# Shaping a minibinder for a Myxococcia inorganic diphosphatase

The target is an inorganic diphosphatase from Myxococcia.

Target sequence: MRDVGALPRSGWAGGDRVRAPRMSEETASVIIDVPRGGFVKRNDDGSIDFVSPFPSPFNYGHVPGTVADDGQALDAVVLGPRLPRGARATVIVRATIGFVDAGASDPKRICSDRPLDVRDRRRVEGFFRRYAVVKRLINRVRGEQGPTRYLGWL

Starting binder sequence: LDFLFMLLSGEGADEDLAAAARFFYERVIDALEDPGVSDEEFERRLLEAGEEAFRLYERRARARQ

The predicted pose of the binder on its target:
């Protein structure tokens, strides 16, 4: 029981200080960097960022026009059919997961045209849990310092 | 870690590196897909598979001489 009456049920109120419940209709425009099934993530200049030892189970990309603390665009996952590298997808942001990479906050948007079911959530959790392990090893090879962790659903 | 370095270096793929990469992937895929494997055990398997893949690469490279 998570709802203790803190969420207003009357909808929107006029004014800047009201924290009304949000409809989950945020969308993102995502450029695909790693198609579902792909092994290689490339930087914007086409050079290889890294080669994963396993294929990505979903499309992985970034949201253009956004800037994270490290100056790069925010990461996003797009569930569903494979999209080619460079494709632009406009999809609903269904959830966000927390992630830290070499000490820097690196949350991931989980996007899909349909609500996330239990299988979607388990796949995302399983992947990013394993991704953190792989990324720590890659960071060690590259000499990057700081913790790398999957933080769960936000 | 030597195997991961070889993959990341972007050196041109040859048949020996490709064979080692396939060996590595096949050794880790079961652990990747098994939710019962802890993160510590998964990391151990990654390091072990990488070490074995590196040795496979080295053995194949020696055989070419």
């Amino acid at each position: 029981m998570r709802d203790v009456g803190a969420l207003p049920r009357s909808g929107w109120a006029g004014g800047d200080r009201v924290r009304a419940p949000r409809m989950s209709e945020e969308t993102a425009s995502v450029i695909i960097d790693v198609p579902r099934g792909g092994f290689v993530k490339r930087n914007d200049d086409g050079s290889i960022d890294f080669v994963s030892p396993f294929p990505s189970p979903f499309n992985y990309g970034h949201v253009p026009g956004t800037v994270a603390d490290d100056g790069q665009a925010l990461d996003a996952v797009v569930l569903g059919p494979r999209l080619p590298r460079g494709a632009r997808a406009t999809v609903i942001v269904r959830a966000t997961i927390g992630f830290v990479d070499a000490g820097a906050s690196d949350p991931k948007r989980i996007c899909s045209d349909r609500p996330l079911d239990v299988r979607d959530r388990r796949r995302v959790e399983g992947f990013f849990r394993r991704y953190a392990v792989v990324k720590r090893l890659i960071n060690r090879v590259r000499g990057e310092q700081g913790p790398t962790r999957y933080l769960g659903w936000l | 870690l030597d195997f991961l370095f070889m993959l990341l270096s972007g050196e041109g793929a040859d048949e020996d590196l490709a064979a080692a990469a396939r060996f590595f992937y096949e050794r880790v895929i079961d652990a990747l897909e098994d939710p019962g494997v802890s993160d510590e055990e998964f990391e151990r398997r990654l390091l072990e598979a990488g070490e074995e893949a590196f040795r496979l690469y080295e053995r194949r490279a020696r055989a070419r001489q």

Every structure here is predicted, and every binding outcome is computed from those structures rather than measured.

## 1. What does a smaller side chain do at binder position 42?

F42L reduces predicted binding relative to the starting design, which remains the current lead. The mutation trades an aromatic ring in the binder's third helix for a smaller, branched side chain. Neither version can be placed reliably on the target, so there are no contacts to explain the difference.

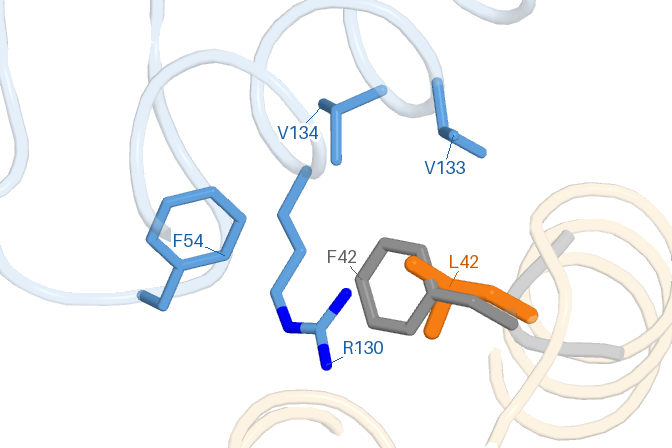
F42L, with the old side chain in gray, the new one in orange, and target residues Phe54, Arg130, Val133 and Val134 in blue. Each close-up shows one of several predicted models, with close polar atoms joined by dashes; the discussion ignores those that don't recur across predictions.

## 2. Does the binder's Tyr25 need its hydroxyl?

Predicted binding is reduced by Y25F, and the starting design stays in place. This second-helix mutation keeps the ring and removes only its polar tip. With the binding geometry still uncertain, the loss cannot be traced to a particular interaction.

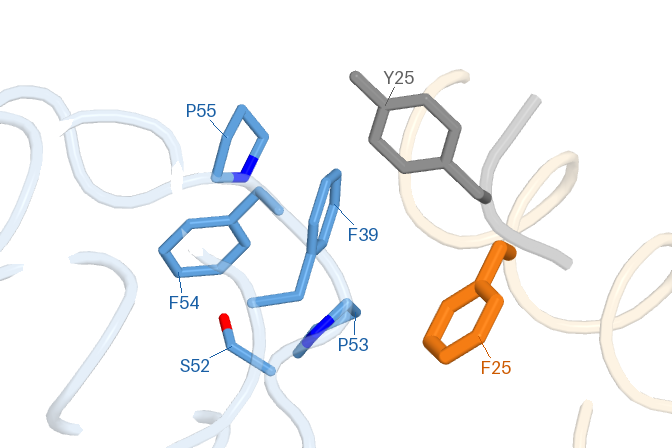
Y25F, shown with target residues Phe39, Pro53, Phe54 and Pro55.

## 3. What happens with an aromatic ring at binder position 46?

L46F improves predicted binding and becomes the current lead. The binder previously had no well-defined placement, but now Phe46, in the third helix, rests against the target's Pro53, Val134 and Leu137. A broad, nonpolar ring plausibly suits this spot because it can span the gap between a target loop and a target helix.

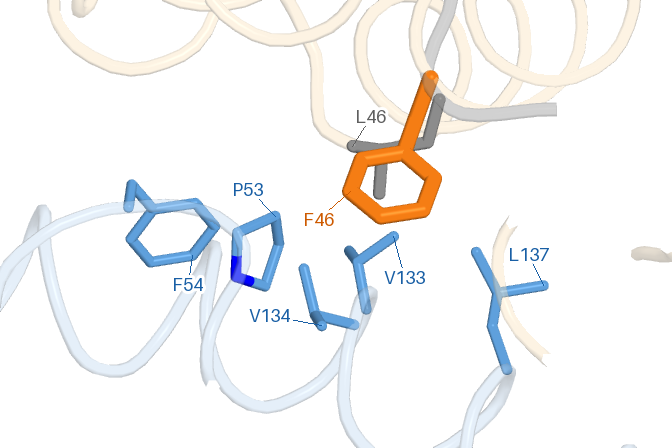
L46F, shown with the target's Pro53, Phe54, Val134 and Leu137.

## 4. How does histidine compare with the binder's Phe24?

With F24H, predicted binding is improved, and the mutation is carried forward. Phe24 in the second helix lies against the target's Pro53, whereas His24 only grazes it. That lighter contact does not explain the gain, although a smaller, polar ring may be easier to accommodate beside the target's backbone.

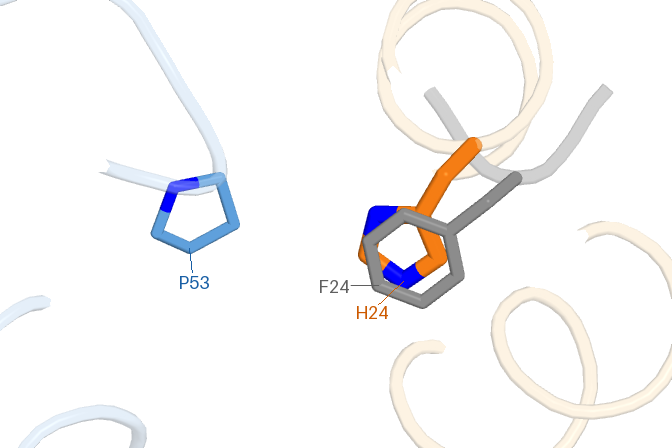
F24H beside the target's Pro53.

## 5. What if the binder's Ala18 grows into leucine?

A18L improves predicted binding and joins the current lead. Ala18, in the second helix, has no consistent contact with the target, while leucine just reaches its Val40 and Val51.

Elsewhere, the binder's Leu7 gains a backbone-to-backbone hydrogen bond with target Val51, and the binder's Ala21 and Arg22 settle against target Phe39. The benefit may owe as much to this closer seating as to the leucine's own contacts.

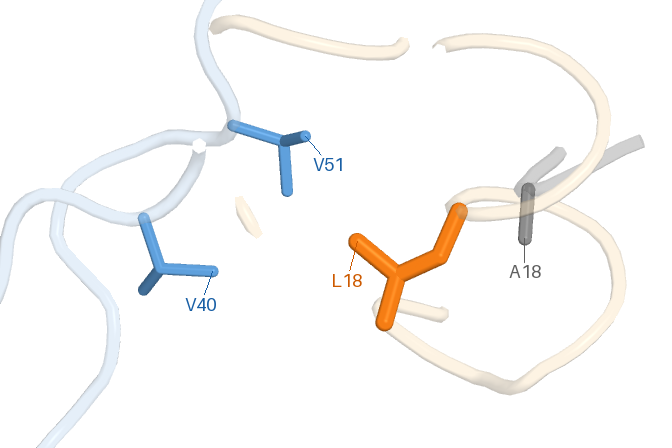
A18L, shown with target residues Val40 and Val51.

## 6. How does a negative charge fare at binder position 37?

V37D sharply reduces predicted binding and is set aside. Val37, in the loop between the second and third helices, hydrogen-bonds through its backbone to the target's Arg129 and Arg130. Asp37 keeps only the bond to Arg130. The binder also loses Asp39's packing against target Arg129 and Leu7's backbone bond to target Val51.

An acid near arginines looks attractive, but these interactions depend on backbone position, and aspartate may favor a different loop shape.

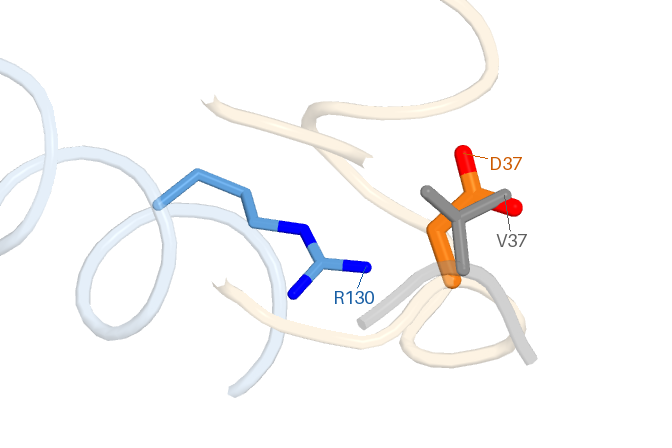
V37D beside the target's Arg130.

## 7. What comes of swapping the binder's Asp14 for leucine?

Predicted binding improves with D14L, making this design the current lead. Asp14, in the second helix, has no lasting partner on the target, but Leu14 packs against its Ile48. Nearby, the binder's Leu17 and Leu18 gain contacts with target Val51 and Phe39, respectively. Aspartate is costly to pull out of water, so leucine probably lets this end of the helix lie closer to the nonpolar surface.

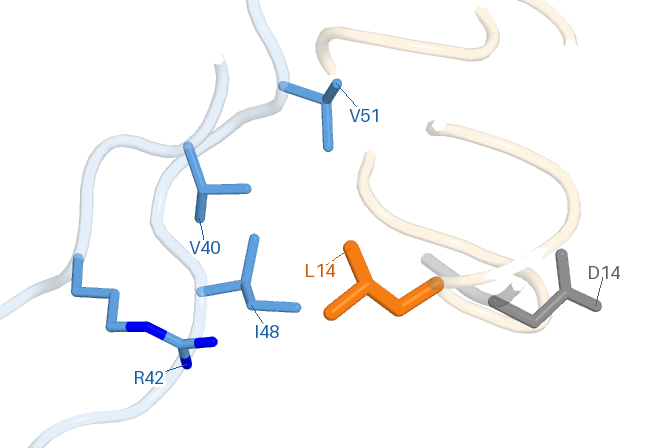
D14L, shown with the target's Val40, Arg42, Ile48 and Val51.

## 8. Does the ring of the binder's Phe3 matter?

F3L leaves predicted binding essentially unchanged, and the current lead keeps Phe3. The ring, in the first helix, touches the target's Pro53, while leucine makes no persistent contact. That particular interaction appears to contribute little.

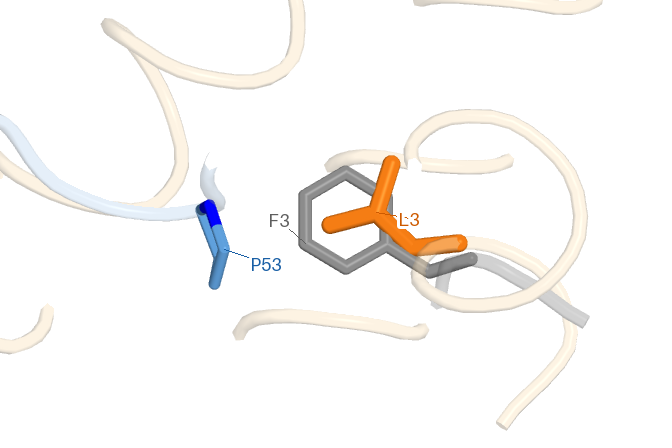
F3L beside the target's Pro53.

## 9. What if binder position 4 has no side chain?

L4G greatly reduces predicted binding, so Leu4 stays. From the first helix, this leucine nestles among the target's Pro53, Leu137, Ile138 and Val141, and glycine holds none of those contacts. The binder's Leu7 also loses its packing against target Val51 and Pro53, as does Leu8 against target Phe50. Glycine likely leaves a gap in the interface and may loosen the helix too.

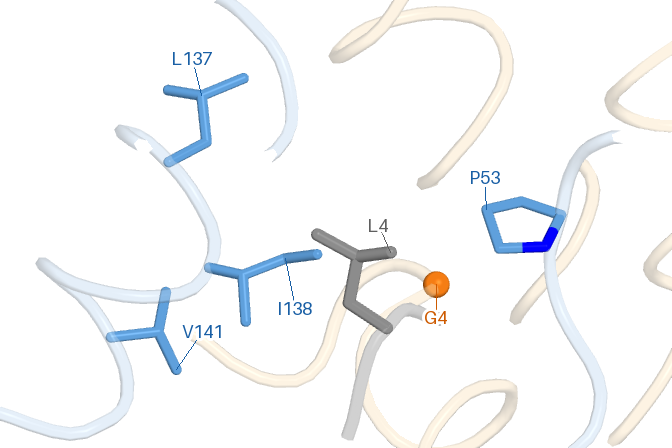
L4G, shown with target residues Pro53, Leu137, Ile138 and Val141.

## 10. How does a larger ring behave at binder position 42?

Predicted binding is reduced with F42W, which is not kept. Phe42 lies against the target's Arg130, Val133 and Val134. Tryptophan retains these and adds target Phe54, while the binder's Glu33 picks up target Arg123. However, binder Pro35 loses its backbone hydrogen bond to target Arg129, and binder Phe46 loses touch with Phe54.

The bigger ring may displace its neighbors. Since leucine also fares worse in the starting design, phenylalanine seems a good match for the space.

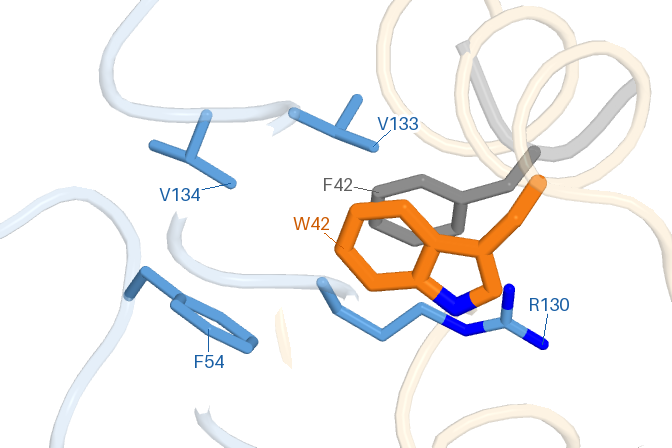
F42W, shown with the target's Phe54, Arg130, Val133 and Val134.

## 11. What does phenylalanine do in place of the binder's Ala21?

A21F causes a large reduction in predicted binding, and the current lead stands. Ala21, in the second helix, contacts the target's Phe39, and the new ring extends to its Val51, Ser52 and Pro53 as well. Meanwhile, binder Leu7 loses both its backbone bond and its packing with target Val51, and binder Leu8 parts from target Phe50. The ring seems to take up room that the first helix needs.

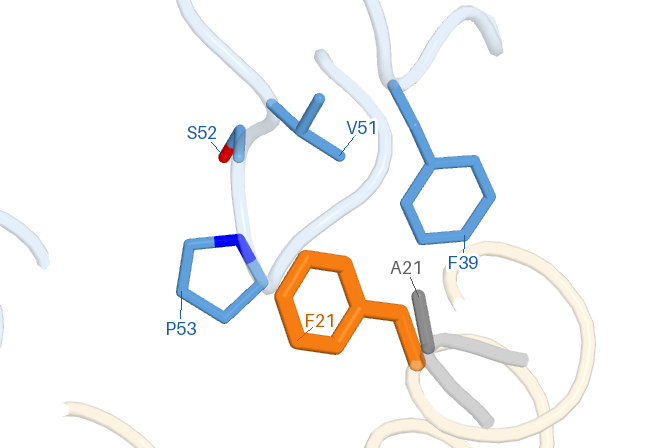
A21F, shown with target residues Phe39, Val51, Ser52 and Pro53.

## 12. How does tryptophan compare with the binder's Leu47?

L47W reduces predicted binding, so leucine is retained. Leu47, in the third helix, meets the target's Leu137, but tryptophan finds no stable contact. The binder's Leu8 also loses its hold on target Phe50. The bulky, rigid ring probably cannot fit where leucine does.

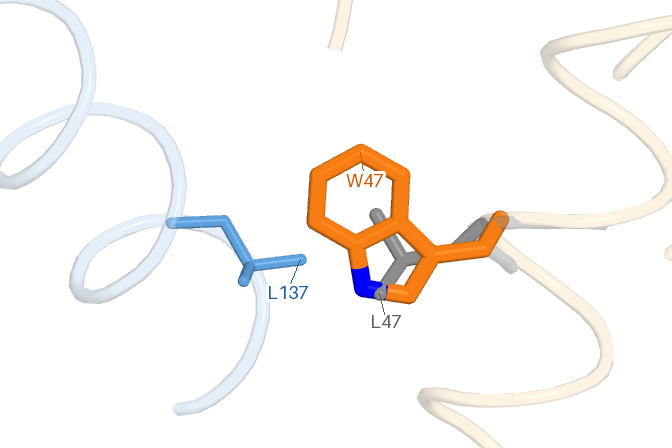
L47W beside the target's Leu137.

## 13. What if the binder's Asp39 trades its charge for a ring?

Predicted binding is strongly reduced by D39Y, and the mutation is dropped. Asp39, in the third helix, forms salt bridges with the target's Arg129 and Arg130 and packs against its Arg129 and Val133. Tyrosine touches all of these but cannot form the salt bridges.

The backbone hydrogen bonds from binder Pro35 and Val37 to these arginines also disappear. This suggests that Asp39 both balances the arginines' charge and holds them in position for the binder's loop.

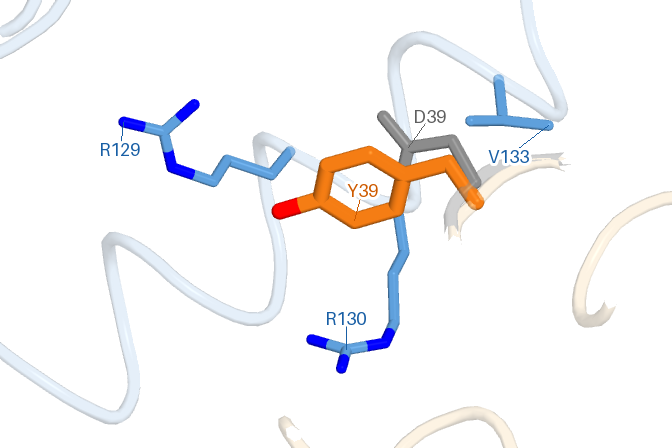
D39Y, shown with the target's Arg129, Arg130 and Val133.

## 14. What does valine do at binder position 4?

With L4V, predicted binding is about unchanged, and Leu4 remains in the current lead. Valine keeps the contacts with target Ile138 and Val141 but gives up Pro53 and Leu137. The binder's Tyr25 also loses contact with target Phe39. Set beside glycine, this result suggests that a shorter nonpolar side chain still fills enough of the site.

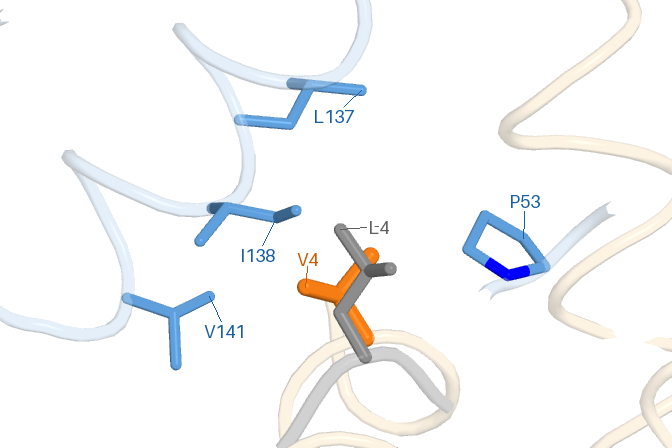
L4V, shown with the target's Pro53, Leu137, Ile138 and Val141.

## 15. What does aspartate do at binder position 4?

L4D sharply reduces predicted binding and is not carried forward. Of leucine's target partners, only Val141 remains. Binder Phe5 loses contact with that valine, and binder Leu7 loses its backbone bond and packing with target Val51. A new contact between binder His24 and target Pro53 does not compensate. Aspartate resembles leucine in shape, so the likely problem is placing a charge against a nonpolar patch.

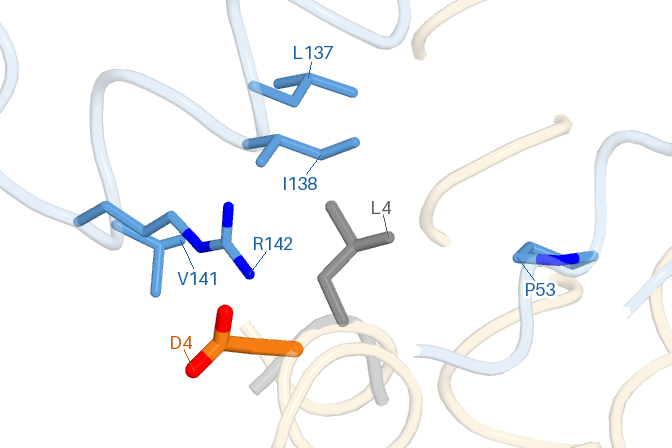
L4D, shown with target residues Pro53, Leu137, Ile138, Val141 and Arg142.

## 16. How does histidine compare with the binder's Phe46?

F46H leaves predicted binding greatly reduced, so Phe46 stays. In the current lead it contacts the target's Pro53, Phe54, Val134 and Leu137, whereas histidine reaches only Pro53 and Val134. The same swap helps at position 24, but here a smaller, polar ring probably covers the hydrophobic surface poorly.

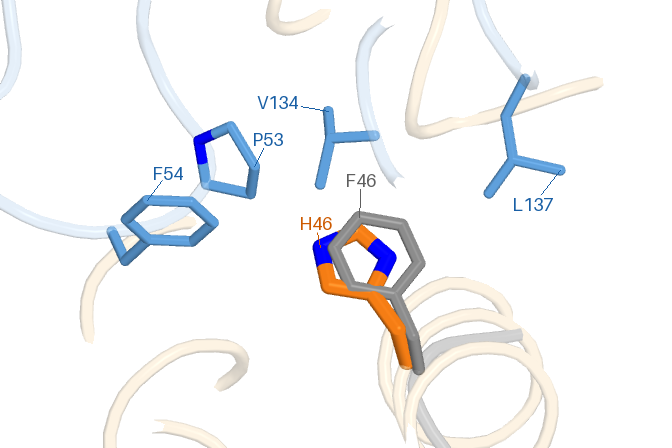
F46H, shown with the target's Pro53, Phe54, Val134 and Leu137.

## 17. How does isoleucine compare with the binder's Phe46?

Predicted binding falls steeply with F46I, and the current lead is kept. Isoleucine only brushes the target's Val133, Val134 and Leu137 and no longer reaches its Pro53 or Phe54. Binder Pro35 loses its backbone bond to target Arg129, and binder Phe42 loses contact with target Val134. Taken with leucine and histidine, this suggests that the position needs both the reach of a ring and a nonpolar surface.

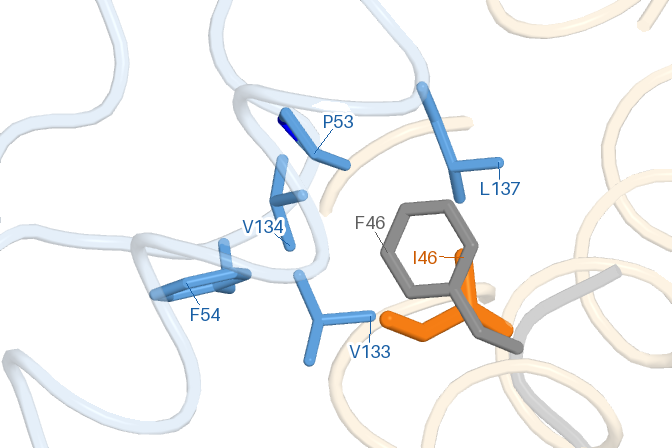
F46I, shown with target residues Pro53, Phe54, Val133, Val134 and Leu137.

## What does this target want from a binder?

The best design of the series carries D14L+A18L+F24H+L46F. Its predicted binding is greatly improved over the start, and its interface is modelled with confidence.

Final binder sequence: LDFLFMLLSGEGALEDLLAAARFHYERVIDALEDPGVSDEEFERRFLEAGEEAFRLYERRARARQ

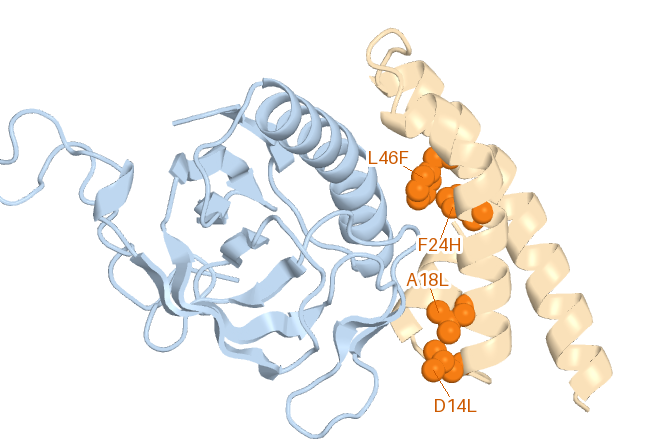
The final complex, with the target in pale blue, the binder in pale orange, and side chains that differ from the start as orange spheres.

The predictions favor a binder that covers the nonpolar surface between the target's Pro53 loop and the helix bearing Val134 and Leu137. Phenylalanine is the best residue tried at binder positions 42 and 46. Position 4 needs a nonpolar side chain, with leucine and valine about equal, while the ring at position 3 appears dispensable.

Along the binder's second helix, the predictions favor leucines at positions 14 and 18, facing target Ile48 and Phe39. A small residue at binder position 21 seems to leave room for Leu7 to bond with the backbone of target Val51. Histidine is preferred over phenylalanine at position 24, and in the final model it hydrogen-bonds to the backbone of target Pro53. Tyrosine is preferred at position 25, though that comparison comes only from the starting design.

At the target's Arg129 and Arg130, the favored arrangement pairs the binder's acidic Asp39 with backbone hydrogen bonds from the stretch between Ala31 and Val37.

The predictions argue against glycine or aspartate at binder position 4, aspartate at 37, trading away the charge at 39, and larger rings at 21, 42 or 47. A side chain that touches more of the target can still lower predicted binding when its neighbors lose their contacts.